# Nanobody substitutions against Providencia TonB

The target is TonB from Providencia, an energy transducer that powers nutrient uptake across the bacterial outer membrane. The site combines strands and loops with a helical stretch rich in acidic residues.

Target sequence, possibly a single domain: MGQPKNGMSNLADTQQINAYREKLRQEVERHKRYPRRAKSMKKQGVAQVQFRLTETGEITSARIVSSSGSELLDNAALAAVEKSQSVGKPPSGFAHIVTFKIEFK

Starting nanobody (VHH): EVQLLESGGGLVQPGGSLRLSCAASGRTSSIRAMAWFRQAPGKERELVSEIYSSGRIAYADSVKGRFTISRDNSKNTLYLQMNSLKPEDTAVYYCNAYTRRGLSFKDYWGQGTLVTVSS

Structure prediction before any mutation:
Amino acid sequence: MGQPKNGMSNLADTQQINAYREKLRQEVERHKRYPRRAKSMKKQGVAQVQFRLTETGEITSARIVSSSGSELLDNAALAAVEKSQSVGKPPSGFAHIVTFKIEFK
Amino acid sequence: EVQLLESGGGLVQPGGSLRLSCAASGRTSSIRAMAWFRQAPGKERELVSEIYSSGRIAYADSVKGRFTISRDNSKNTLYLQMNSLKPEDTAVYYCNAYTRRGLSFKDYWGQGTLVTVSS
Repeated sequence: MGQPKNGMSNLADTQQINAYREKLRQEVERHKRYPRRAKSMKKQGVAQVQFRLTETGEITSARIVSSSGSELLDNAALAAVEKSQSVGKPPSGFAHIVTFKIEFK
Repeated sequence: EVQLLESGGGLVQPGGSLRLSCAASGRTSSIRAMAWFRQAPGKERELVSEIYSSGRIAYADSVKGRFTISRDNSKNTLYLQMNSLKPEDTAVYYCNAYTRRGLSFKDYWGQGTLVTVSS
């Protein structure tokens, strides 16, 4: 009757998880804006932003967990995540704590 | 440094209401977001609601439509209006402030206020 968790369902879950992660990244990138002052000063870097997802896929609790080295870029990275809308309900097995690297080059 | 002091917790019957307050003091100009979290016995701390300095608000799905977060910037005070309370809302409620100064960032936590919903 009931099946314990096993590996046979993981391939379909992995494909759903990867597809959802890509949709989520596209939504965050859609809101990424290179600050004009940072660009003119040739500031570049990678900020790592951690956030949580609700059961309906809303983004909450956005935090810098690794600075880009620039306050302007860090603020832009946080803003991109904070402006992002739900891309739908996360699939079963998707982590509700997510960290994205947000690059400015 | 930011200090957070919660108040307003208590014992209420199902269907009742409570209003939580969190007074922030210290370097409050560095606050980018404030939030309410809760932790029930034997469970992990979970987000209830948050408000960013931009004004964006988010709620946990379990409290949408029942809880309202708000902020009085002149008093540096965060509120949580909790209506239609259920036994599953029983928890210690914590105030949280996320701060940024230059490249330094930090979370500050209050000591918590207990909310018990029981008949």

All structures and outcomes here come from model predictions, and none from experiment. Residues are numbered sequentially along each chain, without an antibody numbering scheme. Each mutant carries a binder substitution and is compared with the current lead, the best design so far.

## L103K

What happens when lysine replaces leucine in the binder's CDR3 loop?

Result: Predicted binding is reduced. L103 rests against target G69, S70 and E71, whereas the mutant cannot be placed reliably. A nonpolar side chain may suit this surface better than a positive one, despite the nearby acid.

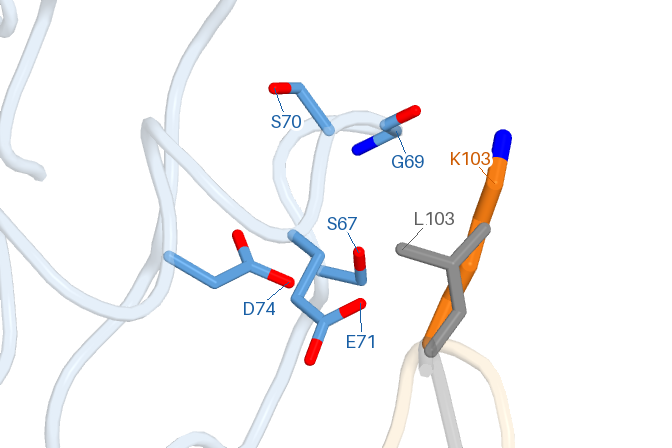
L103K overlaid on the lead's pose, with the old side chain gray, the new one orange and target residues, including G69, S70 and E71, blue. Throughout, dashed lines are the polar contacts of just the one model drawn; only those that persist from model to model count as bonds in the text.

## D107Y

How does tyrosine compare with aspartate at this CDR3 position?

Result: The mutant ranks worse. D107 lies against target R63 and forms a salt bridge with it. With tyrosine the model finds no dependable pose, plausibly because the charge pairing is gone.

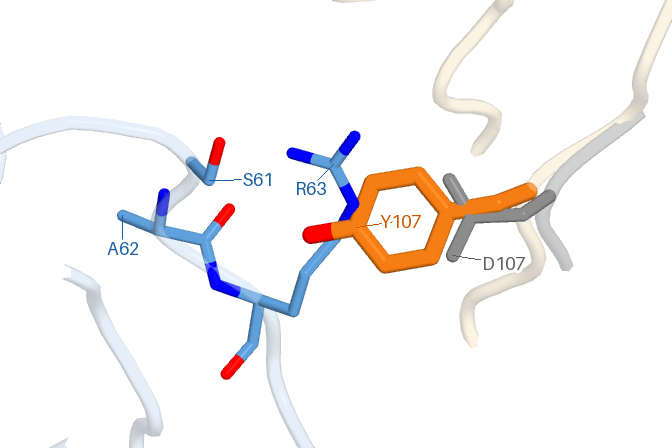
D107Y overlaid on the lead's pose, near target S61, A62 and R63.

## F105R

What follows when a CDR3 phenylalanine becomes arginine?

Result: Binding is less likely, by the model. F105 contacts target I64, and the mutant's placement is uncertain. A charged side chain is probably a poor partner for that hydrophobic residue.

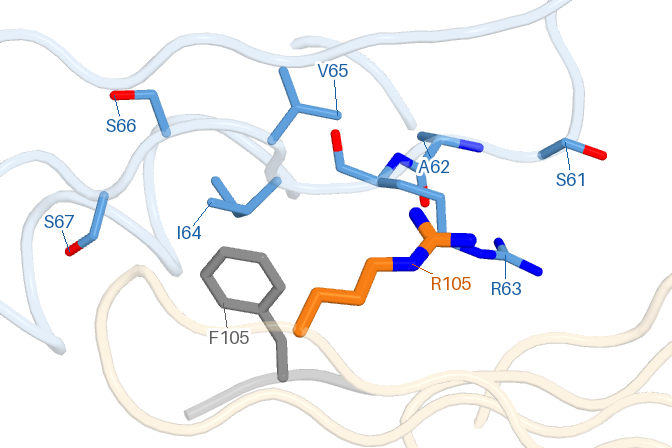
F105R overlaid on the lead's pose, along target S61 to S67.

## E50R

What does reversing a charge in CDR2 do?

Result: Predicted binding is weaker. E50 touches target T60 and hydrogen-bonds to the backbone of target S61. The mutant has no convincing pose, perhaps because nearby target R63 repels the arginine.

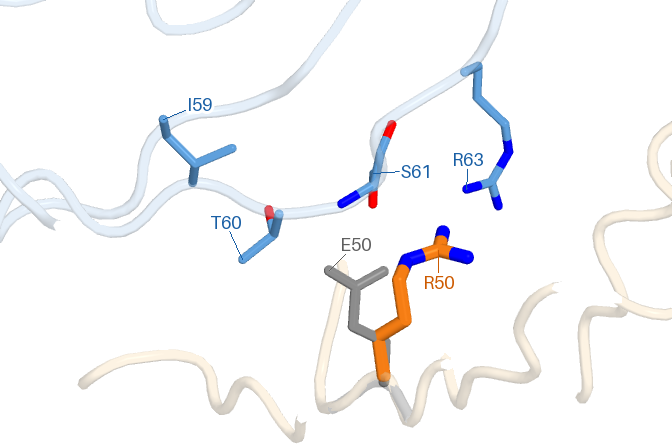
E50R overlaid on the lead's pose, near target T60, S61 and R63.

## Y52K

How does lysine fare in place of a CDR2 tyrosine?

Result: Predicted binding is improved, and this mutant becomes the current lead. Y52 hydrogen-bonds to the target backbone at S61 and A62 and touches target E82. K52 keeps only the E82 contact, where its positive charge may be a better match.

Elsewhere, binder E50 trades its contact with target T60 for a salt bridge to target R63, and binder F105 reaches target L78.

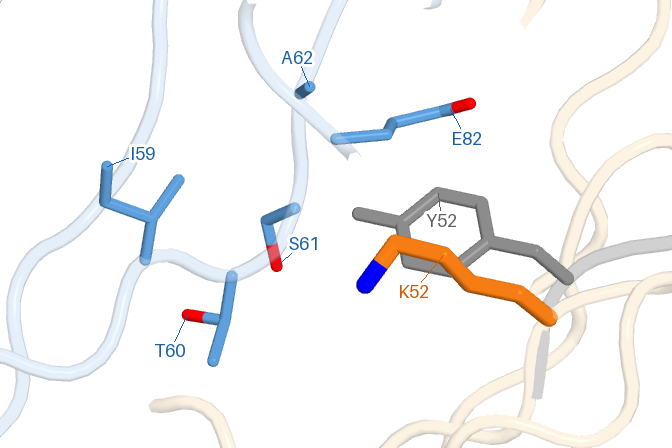
Y52K with target S61, A62 and E82.

## R32T

What is the effect of a small threonine replacing arginine in CDR1?

Result: The mutant is predicted to bind more tightly, so R32T is carried forward with Y52K. R32 contacts target L78 and forms a salt bridge with target E82, while T32 makes no lasting contact.

Binder K52 now forms a salt bridge with E82, suggesting that the two positive residues were competing for one acid. Binder E50 and R100 gain packing against target S61 and L78, respectively, while binder F105 leaves target D74 and L78.

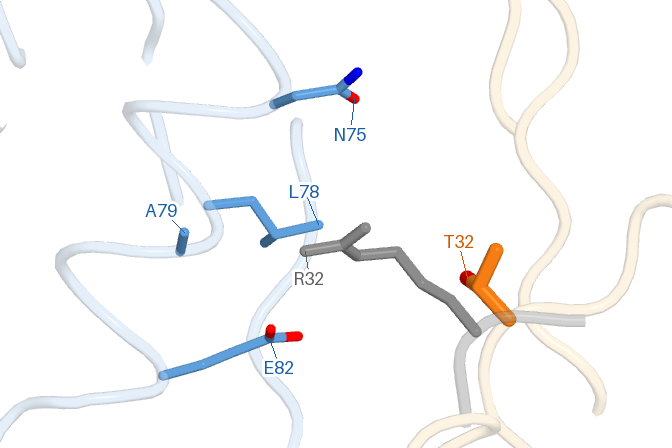
R32T with target N75, L78, A79 and E82.

## R101A

What comes of trimming a CDR3 arginine to alanine?

Result: The design ranks worse. Neither residue touches the target consistently, so the contacts do not explain this outcome.

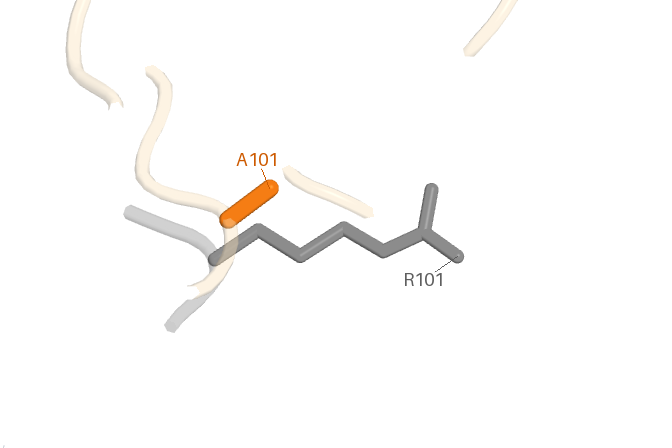
R101A, with no target residue close enough to draw.

## Y98Q

How does glutamine compare with tyrosine in CDR3?

Result: This substitution reduces predicted binding. Y98 lies against target R63 and hydrogen-bonds to the backbone of target I64. Q98 still touches R63 but bonds to the backbone of target A62, and the nanobody sits differently. Glutamine may lack the reach and rigidity to hold the earlier arrangement.

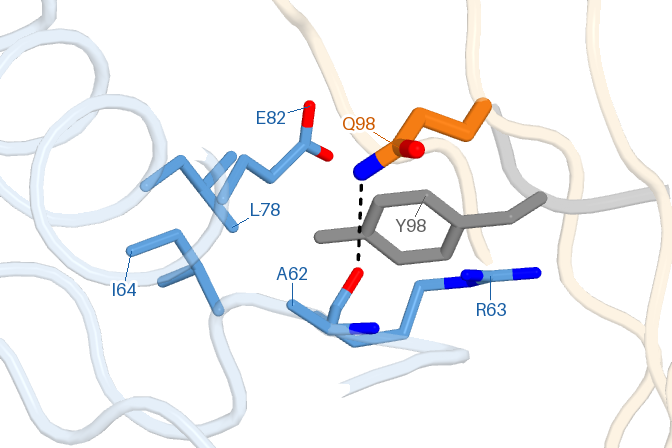
Y98Q with target A62, R63 and I64.

## A58N

What happens when a CDR2 alanine becomes asparagine?

Result: Predicted binding is much weaker. Binder A58 sits against target T60, and no reliable pose emerges with asparagine. There may be little room for a larger, polar group.

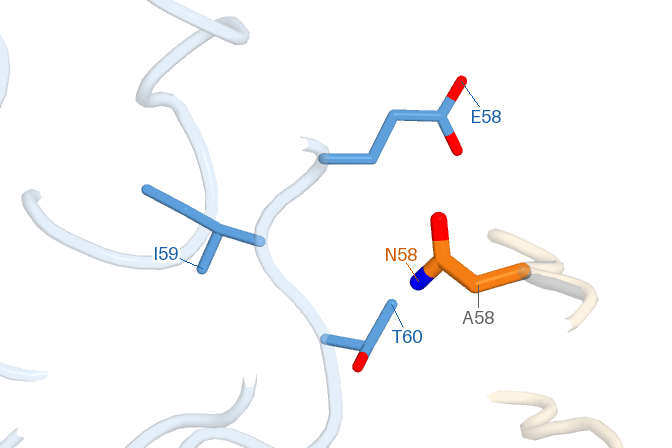
A58N overlaid on the lead's pose, near target E58, I59 and T60.

## K52Y

What does restoring the CDR2 tyrosine do, now that the binder carries T32?

Result: The mutant ranks far worse. K52 both touches target E82 and pairs with its charge, while the tyrosine version cannot be placed with confidence. The starting design also has Y52, but there R32 supplies the salt bridge. Having neither positive residue probably leaves E82 without a charge partner.

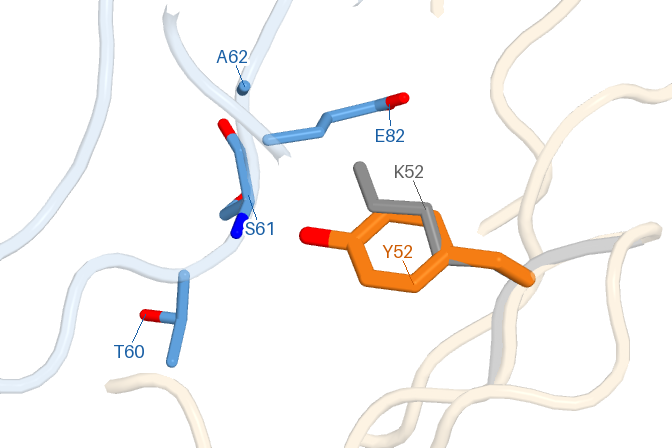
K52Y overlaid on the lead's pose, near target S61, A62 and E82.

## G102R

How does arginine fare in place of a CDR3 glycine?

Result: The mutant is predicted to bind more weakly. G102 only grazes target E71, whereas R102 packs against it, and binder F105 gains contact with target S67. These added contacts do not explain the decline, though the loop may need glycine's flexibility.

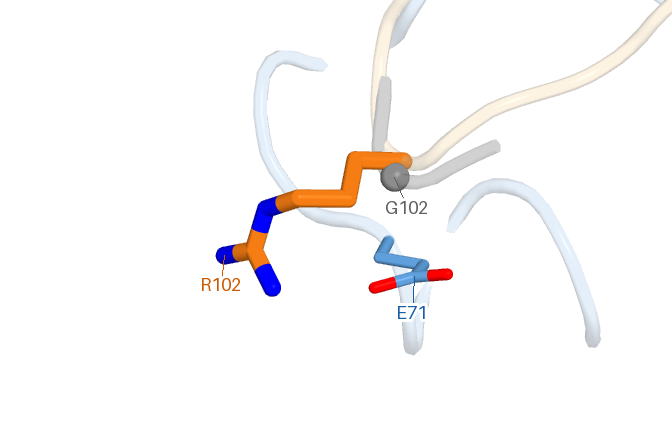
G102R with target E71.

## Y98N

What follows when asparagine replaces the CDR3 tyrosine at 98?

Result: Predicted binding is greatly reduced. Y98 engages target R63 and the I64 backbone, but with asparagine the pose is unresolved. Being shorter than glutamine, it may be unable to make even the alternative backbone bond.

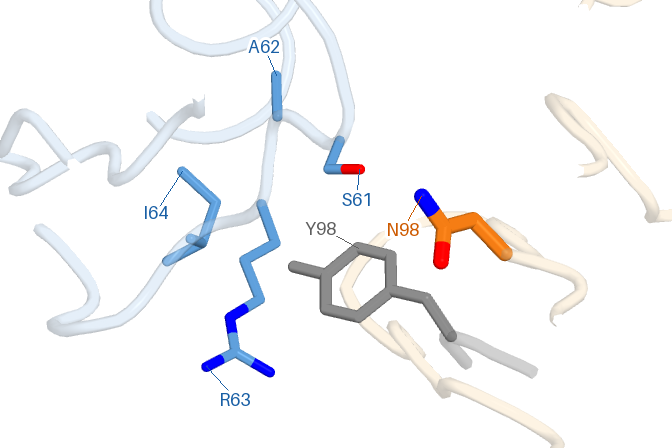
Y98N with target S61, A62, R63 and I64.

## Y98I

What about hydrophobic isoleucine at the same position?

Result: By the model, this mutant is far less likely to bind, and it has no trustworthy pose. Isoleucine offers neither a flat ring for target R63 nor a hydroxyl for the target backbone. Taken together, the substitutions here suggest that tyrosine's shape and hydrogen bonding both matter.

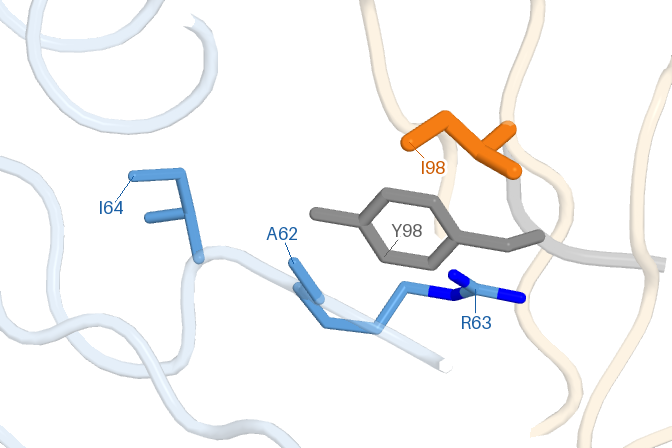
Y98I with target A62, R63 and I64.

## R56S

What does exchanging a CDR2 arginine for serine do?

Result: The design ranks much worse. Binder R56 hydrogen-bonds to the backbone of target E82, and with serine the nanobody's position is uncertain. Serine is probably too short to span that gap.

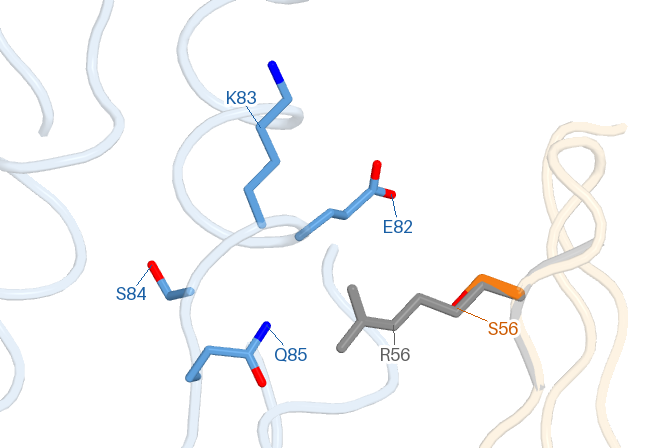
R56S overlaid on the lead's pose, near target E82 to Q85.

## K52N

How does neutral asparagine compare with the CDR2 lysine?

Result: Predicted binding is far weaker. K52 lies against target E82 in a salt bridge, and the model cannot settle on a pose with asparagine. As with K52Y, a polar group seems insufficient without the positive charge once R32 is gone.

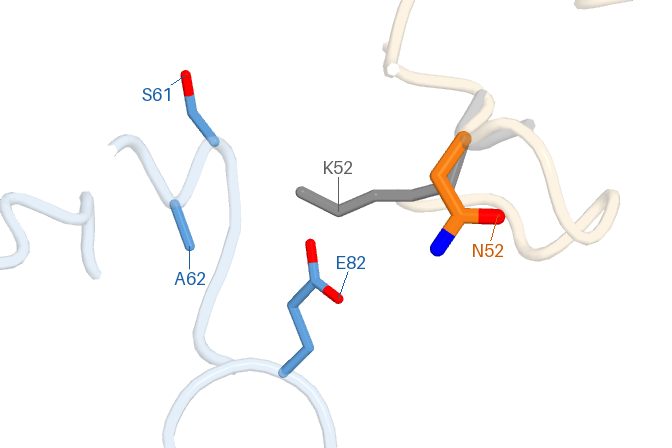
K52N overlaid on the lead's pose, near target S61, A62 and E82.

## D107E

What happens when the CDR3 aspartate is lengthened to glutamate?

Result: Predicted binding is stronger, and the mutant becomes the current lead. Both acids form a salt bridge with target R63. Binder L47 shifts from target T60 to target R52, binder E50 loses its bond to the target S61 backbone, and binder K52 stops packing against target E82 but keeps the salt bridge. The longer acid may let the interface settle differently, though the contacts give no clear cause.

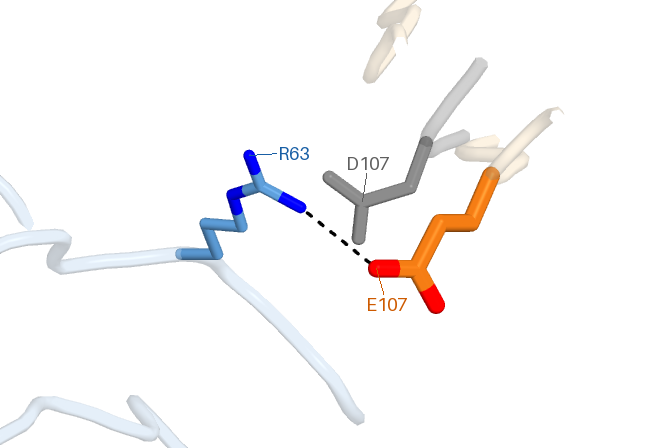
D107E with target R63.

## R32T, Y52K and D107E together

The best design overall combines these substitutions. It ranks far better than the start, with moderate confidence in its predicted interface.

Final sequence: EVQLLESGGGLVQPGGSLRLSCAASGRTSSITAMAWFRQAPGKERELVSEIKSSGRIAYADSVKGRFTISRDNSKNTLYLQMNSLKPEDTAVYYCNAYTRRGLSFKEYWGQGTLVTVSS

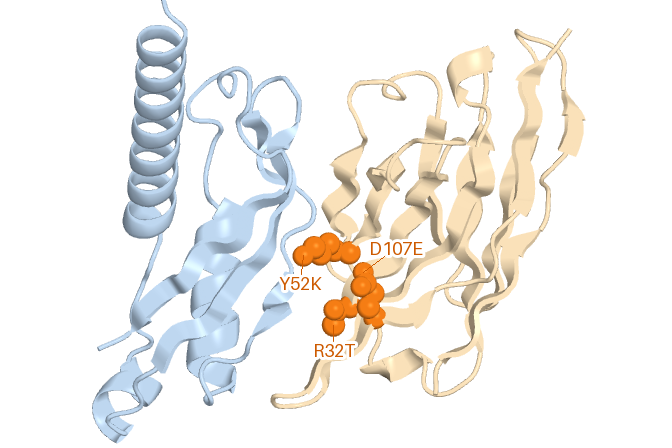
The final complex, with the target pale blue, the binder pale orange and the R32T, Y52K and D107E side chains as orange spheres.

## What this target wants from a binder

Around target R63, the predictions favor acidic binder side chains at 50 and 107, with glutamate preferred over aspartate at 107. They also favor binder Y98, which lies against R63 and reaches the target backbone at I64. For target E82, they favor binder K52 as the charge partner, a long hydrogen-bond donor such as R56, and small, neutral threonine over arginine at 32.

Nonpolar binder residues add to the modelled interface: small A58 against target T60, L103 against target G69 to E71, and aromatic F105 along target I64 to S66.

The predictions disfavor positive charge at binder positions 50, 102, 103 and 105, and neutral replacements for K52, R56 or the acid at 107. They also argue against asparagine at 58, giving up Y98, or trimming R101, even though it makes no steady contact.